Designing a minibinder against a TraR/DksA family regulator

A surface rich in charged and amide side chains is hard to grip: its polar groups give up water reluctantly, and its few nonpolar side chains offer little to bury. The largely helical site on this TraR/DksA family transcriptional regulator, from the Patescibacteria group, posed that problem.

Target sequence: MAIPKDKLAELKETLLQEKERIQKNIKVLSKNMDFGDSPGMNNEEADESEETANELATIETLKDRVDNIDSALEKMAAGTYGVCDNCKGDIELELLEANPESAVCKKCKD

Starting minibinder, 71 residues: SKEEDIRMYRAVIADWRKQIAKHQAMIDRIDASGDDSDLMKFIKRYLRKEIALLKAMIKVVERMIARKEAQ

Here is the predicted structure of the unmutated complex.
């Protein structure tokens, strides 16, 4: 089922706003990783702390989200947004409304 | 300045708490609808993961505030 043009425009705007917000969040969280506000702290010292490891994983999750958003926007430009990468069926509209960067349908994620 | 940084960090946390409230409100609407389909269960699971991520982000920035207040 094709996504209505007005819904597609809404989802695109949501993705653009979400990308901007996530990139801002990464910048805020990355300031915490500069211990003492000094450049040059090496990753070996950062990896010794469970709290630092959890903070780095949070940042990586956000970077993955930006990549997924970029992929969804590329699909919109190519006319393939809403097509499951795995089975090539339609991704449920309710899933796209909840998570616009979705690349696979609910059945394929199970 | 220290005070400006803390003010900005608190504004960021407030925004993240608003996002948590929006996600929780959607979970609550699904619960109230009585729709317990597998699709709605999957969407609620996704929303709960988003809430957990936002809470983790808040904890990071709260530690940043505490460090600046101790300086």
């Amino acid at each position: 089922m094709a996504i209505p043009k007005d819904k597609l425009a809404e989802l695109k705007e949501t993705l653009l706003q979400e990308k901007e917000r996530i990139q801002k969040n990464i910048k805020v969280l990355s300031k915490n990783m500069d211990f003492g506000d000094s450049p040059g702290m090496n990753n070996e010292e950062a990896d010794e702390s469970e709290e630092t490891a959890n903070e780095l994983a949070t940042i990586e999750t956000l970077k993955d989200r930006v990549d997924n958003i970029d992929s969804a926007l590329e699909k919109m430009a190519a006319g393939t947004y809403g097509v499951c990468d795995n089975c090539k069926g339609d991704i449920e509209l309710e899933l796209l409304e909840a998570n616009p960067e979705s690349a696979v349908c609910k059945k394929c994620k199970d | 300045s220290k005070e400006e940084d803390i003010r900005m960090y608190r504004a960021v946390i407030a925004d993240w708490r608003k996002q948590i409230a929006k996600h929780q409100a959607m979970i609550d609407r699904i619960d109230a609808s009585g729709d317990d389909s597998d699709l709605m269960k999957f969407i609620k699971r996704y929303l709960r993961k988003e809430i957990a991520l936002l809470k983790a982000m808040i904890k990071v920035v709260e530690r940043m505030i505490a460090r600046k207040e101790a300086q």

All structures were modeled, and the effects on binding are estimates that no experiment has tested.

Initially, Tyr9, Trp16 and Gln19 in the binder's first helix met target Val28, Asn25 and Arg21, respectively. Its second helix ran from target Glu94, Leu95 and Lys106, past target Leu62, to target Asn32 and Glu55. Each candidate introduced swaps into the running best binder and was compared with it.

1. Leu39→Trp + Phe42→Met + Arg67→His + Lys68→Pro left predicted binding about the same. Early in the second helix, Trp39 exchanged target Glu92 for Leu95, while Met42 lost the ring's contact with target Lys109. Neither new residue at the far end engaged the target steadily. The starting design remained the running best.

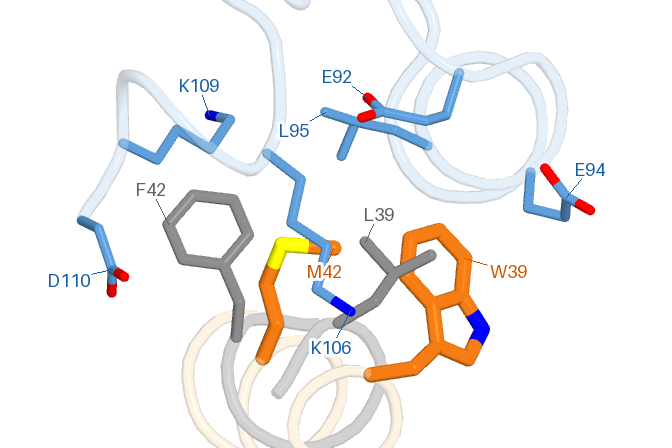
Leu39→Trp and Phe42→Met near target Glu92, Leu95 and Lys109, with old side chains gray, new ones orange and target residues blue. The close-ups each come from a single predicted structure, whose polar contacts are dashed; some don't hold up in repeat predictions, and the text doesn't count them.

2. Asp35→Lys + Tyr46→Leu ranked higher and became the running best. Loop position 35, previously without a steady partner, formed a salt bridge to target Glu94. Leu46 still lay against target Asn99, though without tyrosine's hydrogen bond, and binder Leu53 reached target Leu62. Better charge matching may have helped, but neither swap was tested alone.

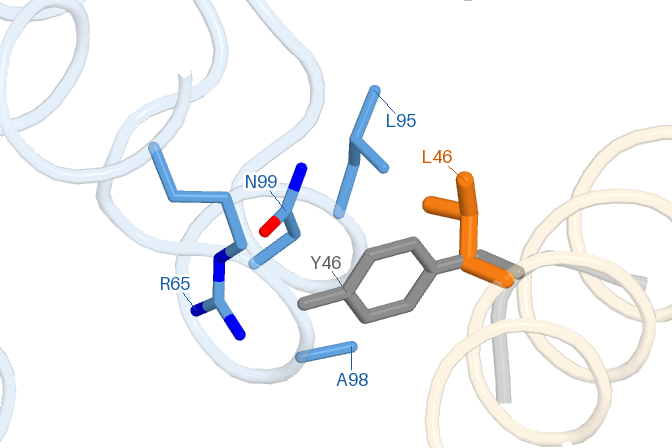
Tyr46→Leu beside target Arg65, Leu95, Ala98 and Asn99.

3. Phe42→Glu was predicted to boost binding and was kept. The glutamate gave up target Leu95 but stayed against target Lys106 and Lys109, forming a salt bridge with the latter. In this setting, the charge pair apparently outweighed the lost nonpolar contact.

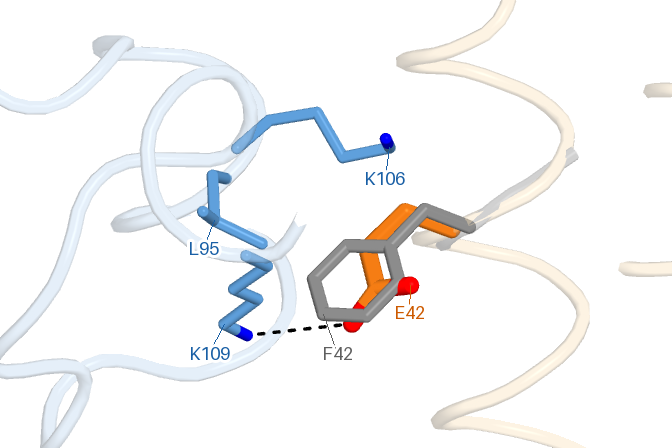
Phe42→Glu with target Leu95, Lys106 and Lys109.

4. Leu39→Phe + Glu42→Gln + Leu53→Val + Arg63→Lys ranked level with the running best and was set aside. Position 42 lost its salt bridge to target Lys109, and position 63 its bridges to target Glu51 and Glu55. The binder shifted, making new first-helix contacts with target Asn25, Val28 and Leu29, which may have compensated.

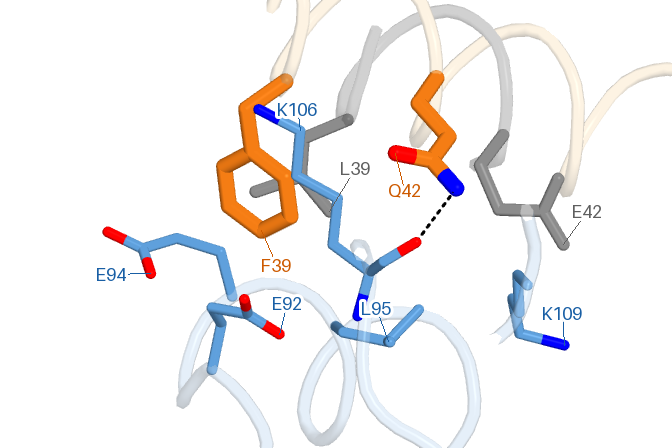
Leu39→Phe and Glu42→Gln near target Glu92, Glu94, Lys106 and Lys109.

5. Lys18→Arg made no appreciable difference to predicted binding and was not retained. The swap preserved the charge at a first-helix position where neither side chain had a lasting target partner.

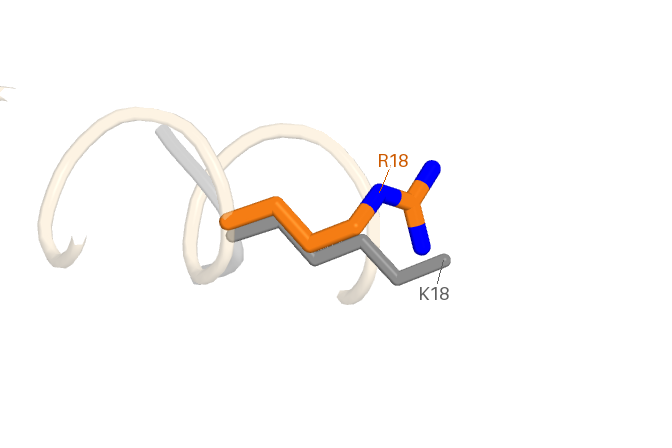
Lys18→Arg, with no target residue near enough to draw.

6. With Met64→Tyr, the ranking held steady. Late in the second helix, tyrosine traded contact with target Lys31 for Leu29, hydrogen-bonding to that leucine's backbone. Such a bond replaces one to water, which may explain the lack of gain. Methionine stayed.

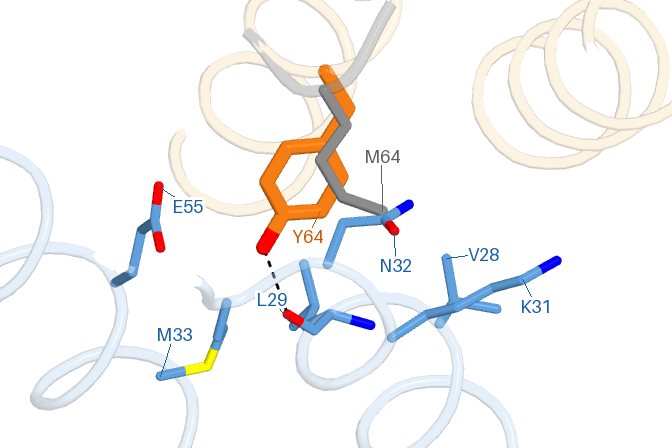
Met64→Tyr among target Leu29, Lys31 and Asn32.

7. Glu42→Gln gave a far poorer predicted binder and was rejected. The amide, similar in size but uncharged, still touched target Lys106 but lost both contact and salt bridge with target Lys109. The charge pair therefore seemed important in this pose, and the other swaps in candidate 4 had presumably offset its loss.

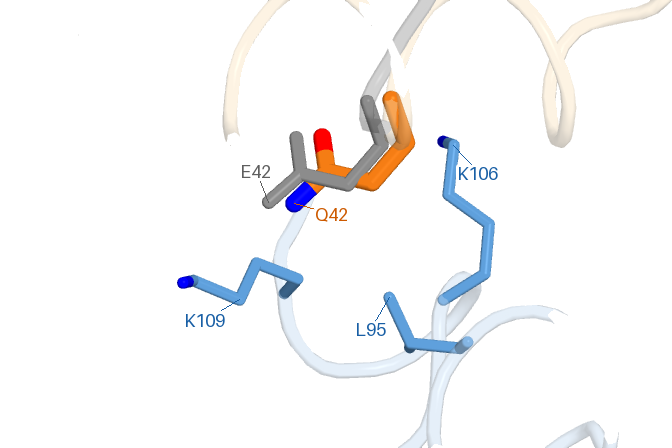
Glu42→Gln beside target Leu95, Lys106 and Lys109.

8. Glu42→Lys + Glu50→Lys + Leu53→Met + Arg67→Pro ranked about the same and was not adopted. Lys42 left target Lys109 for a salt bridge to target Asp110 and backbone hydrogen bonds to target Cys105 and Cys108. Lys50 hydrogen-bonded to target Ala98 and Asn99, but put a like charge beside target Arg65, formerly a salt-bridge partner. Met53 added target Thr58, while Pro67 lost a hydrogen bond to target Asn32. Gains and losses plausibly canceled.

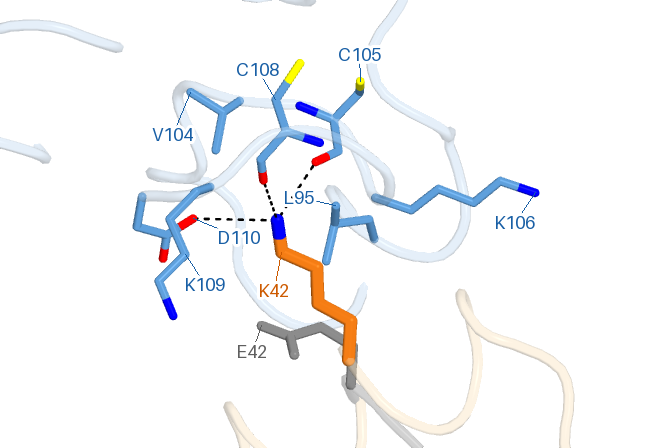
Glu42→Lys with target Cys105, Cys108, Lys109 and Asp110.

9. Predicted binding was stronger with Met57→Ala, which was carried forward. Midway along the second helix, methionine had rested against target Asn25, Leu29 and Leu62; alanine only grazed target Thr58. The binder resettled, its Met8, Tyr9 and Val12 gaining target Val28, Leu29 and Asn25, respectively, while its Trp16 left Asn25. Removing bulk probably let the first helix fit more closely.

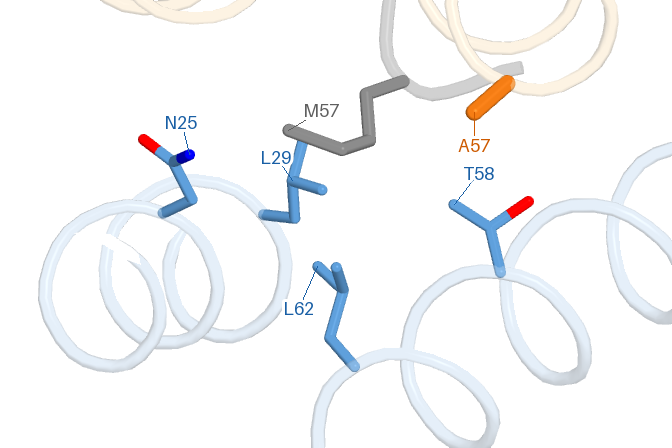
Met57→Ala amid target Asn25, Leu29, Thr58 and Leu62.

10. Tyr9→Leu + Trp16→Phe + Lys18→Arg + Glu42→Phe produced a better predicted binder, and all four swaps were kept. By then Glu42 lacked its salt bridge and lay near the like charge of target Asp110. Phenylalanine removed that opposition and contacted target Leu95, Lys106, Lys109 and Asp110, while binder Arg45 paired with the aspartate. Leu9 exchanged target Leu29 for Asn32, Phe16 retained only target Leu62, and Arg18 stayed unengaged. No single swap could be credited.

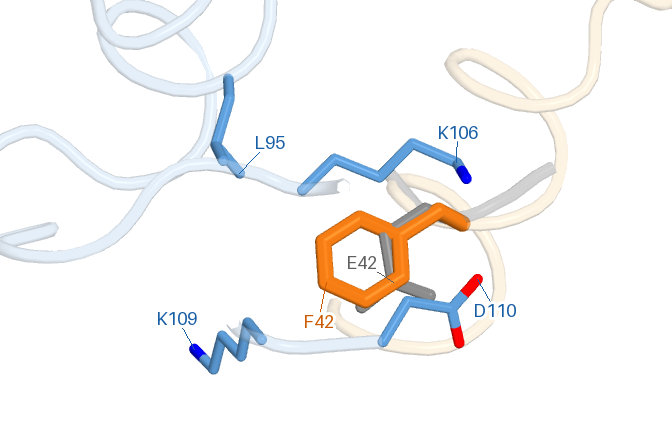
Glu42→Phe near target Leu95, Lys106, Lys109 and Asp110.

11. Leu47→Ile + Ala57→Thr was predicted neither to boost nor to diminish binding, and was dropped. Position 47 lost a faint contact with target Ala98, and binder Leu46 parted from target Asn99. Threonine, like alanine, merely brushed target Thr58, suggesting room for another small residue.

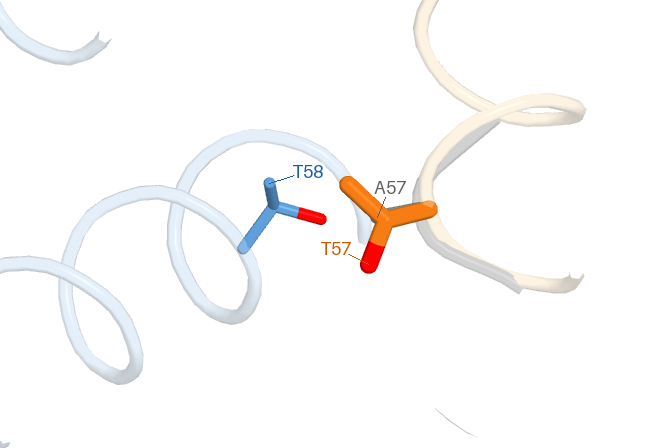
Ala57→Thr beside target Thr58.

12. Met40→Lys + Ala57→Met + Val60→Ile + Arg67→Lys ranked alongside the running best without replacing it. Lys40 formed a salt bridge to target Glu94, Met57 reached target Thr58 and Leu62, and Ile60 kept valine's partners. Lys67 preserved the bridges to target Glu51 and Glu55, but lost arginine's contact with target Asp34 and its hydrogen bond to the target Asn32 backbone. In this company, restoring methionine carried no evident cost.

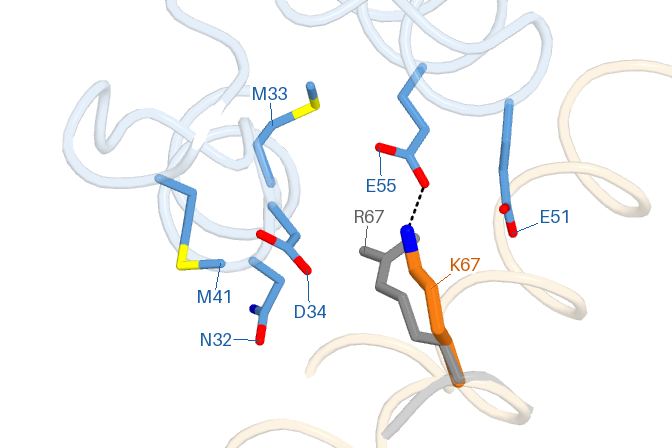
Arg67→Lys with target Asn32, Asp34, Glu51 and Glu55.

13. After Leu9→Tyr + Leu39→Ile + Phe42→Glu + Val60→Ile, predicted binding was far weaker, and the candidate was discarded. Ile39 kept leucine's partners, Glu42 bridged to target Lys109 but left Leu95, and Ile60 reached target Leu29, Asn32 and Thr58. However, the binder moved: its Asp5 lost target Lys31 and Asn32, its Met8 lost target Val28, and position 9 lost target Asn32. This loosening of the first helix was a plausible cause, though not traceable to one swap.

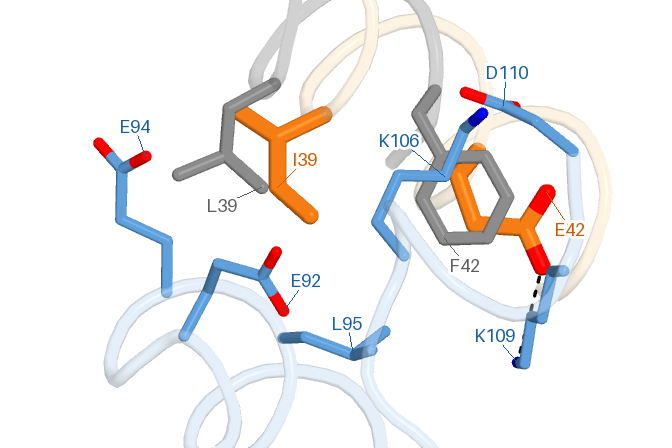
Leu39→Ile and Phe42→Glu near target Glu94, Leu95, Lys106 and Lys109.

14. Lys35→Asp + Ile43→Val + Lys55→Arg + Ala57→Met yielded a comparable predicted binder and was not kept. Lys35 had already lost its salt bridge, and positions 35 and 55 lacked steady partners before and after. The shorter Val43 drew back from target Glu94 and Leu95, perhaps offset by Met57 lying against target Thr58, Thr61 and Leu62.

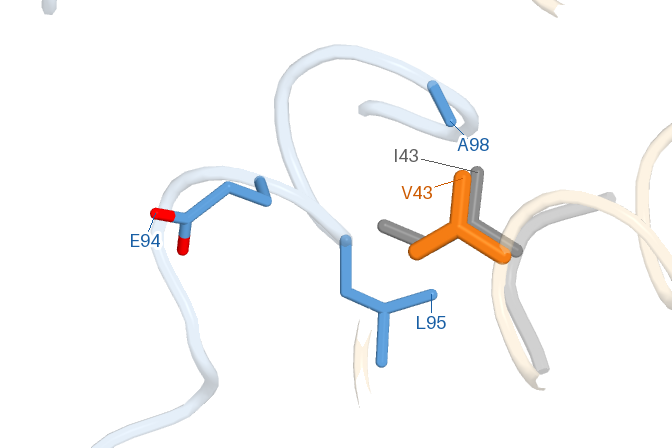
Ile43→Val beside target Glu94, Leu95 and Ala98.

15. Phe42→Tyr scarcely altered the ranking, so phenylalanine stayed. The ring still met target Leu95, Lys106 and Lys109. Target Asp110 lost its contact with that ring and its salt bridge to binder Arg45, suggesting that neither was essential.

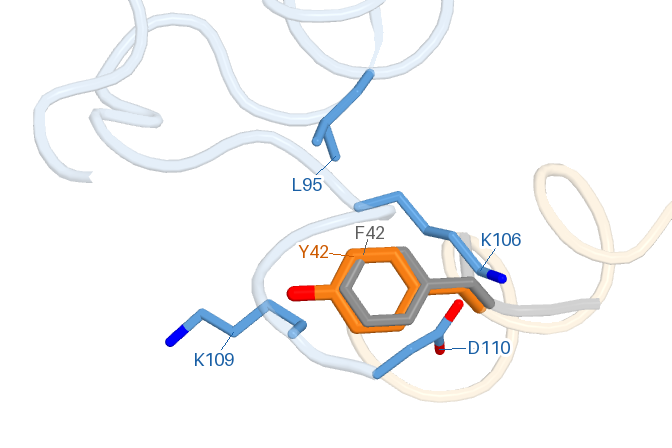
Phe42→Tyr with target Leu95, Lys106, Lys109 and Asp110.

16. Met64→Gln left predicted binding essentially unchanged and was passed over. The amide hydrogen-bonded to the backbone of target Leu29 and Asn32 but surrendered methionine's nonpolar contact with Leu29, apparently an even trade.

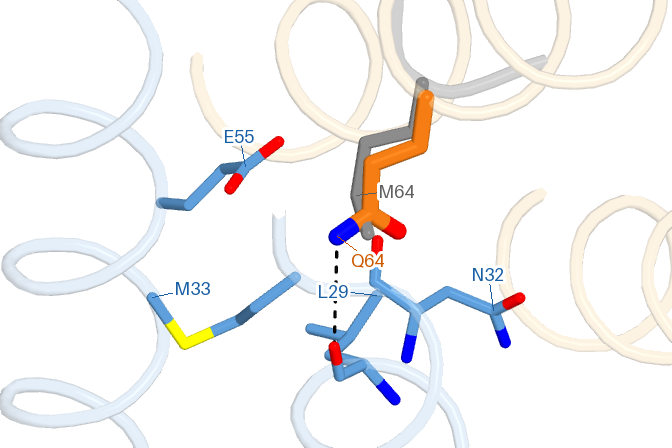
Met64→Gln among target Leu29, Asn32, Met33 and Glu55.

17. Phe42→Glu ranked about equal to the running best, which was retained. Glutamate touched target Lys106 and Lys109 without the salt bridge seen in candidate 3, perhaps explaining why that gain did not recur. Its contacts no longer included target Leu95 or Asp110. This swap alone was evidently insufficient to explain the large drop in candidate 13.

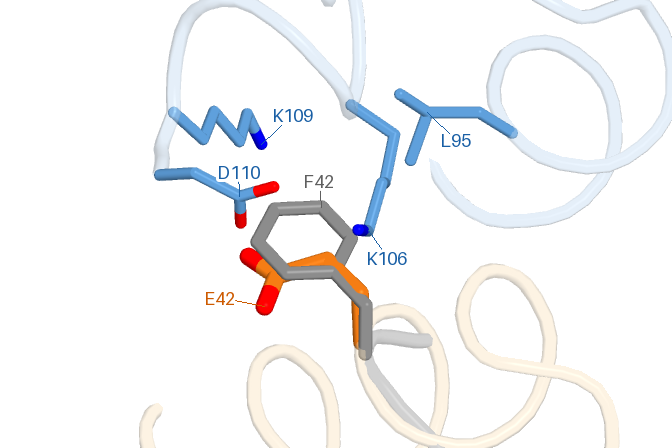
Phe42→Glu near target Leu95, Lys106, Lys109 and Asp110.

Candidate 10 was the overall best, ranking far higher than the start with a confidently predicted interface. It carried Tyr9→Leu + Trp16→Phe + Lys18→Arg + Asp35→Lys + Tyr46→Leu + Met57→Ala, position 42 having returned to phenylalanine.

Final sequence: SKEEDIRMLRAVIADFRRQIAKHQAMIDRIDASGKDSDLMKFIKRLLRKEIALLKAAIKVVERMIARKEAQ

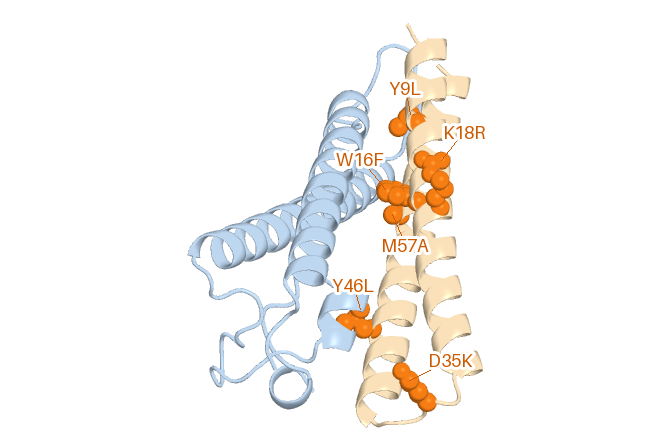
The final complex, with the target pale blue, the binder pale orange and side chains that differ from the start as orange spheres.

The predictions favored a binder with nonpolar contacts flanked by charge pairs. On the first helix, Met8, Leu9 and Val12 covered target Val28, and Phe16 met target Leu62, while Asp5 and Asp15 paired with target Lys31 and Arg21. On the second, Leu39, Met40, Phe42 and Ile43 covered the patch around target Glu94, Leu95 and Lys106. Binder Val61 and Met64 met target Leu29, and binder Arg67 bridged target Glu51 and Glu55. Most of these roles were inferred from contacts rather than isolated swaps.

At binder position 57, the predictions favored a small side chain, although methionine was later tolerated alongside other swaps. Position 42 depended on context: glutamate was preferred in the earlier pose, whereas phenylalanine, tyrosine and glutamate ranked alike in the final design. Extra hydrogen bonds at position 64 brought no predicted gain. The changes to avoid were neutralizing Glu42 without compensation while it paired with target Lys109, and combinations that drew the first helix away from target Val28, Lys31 and Asn32.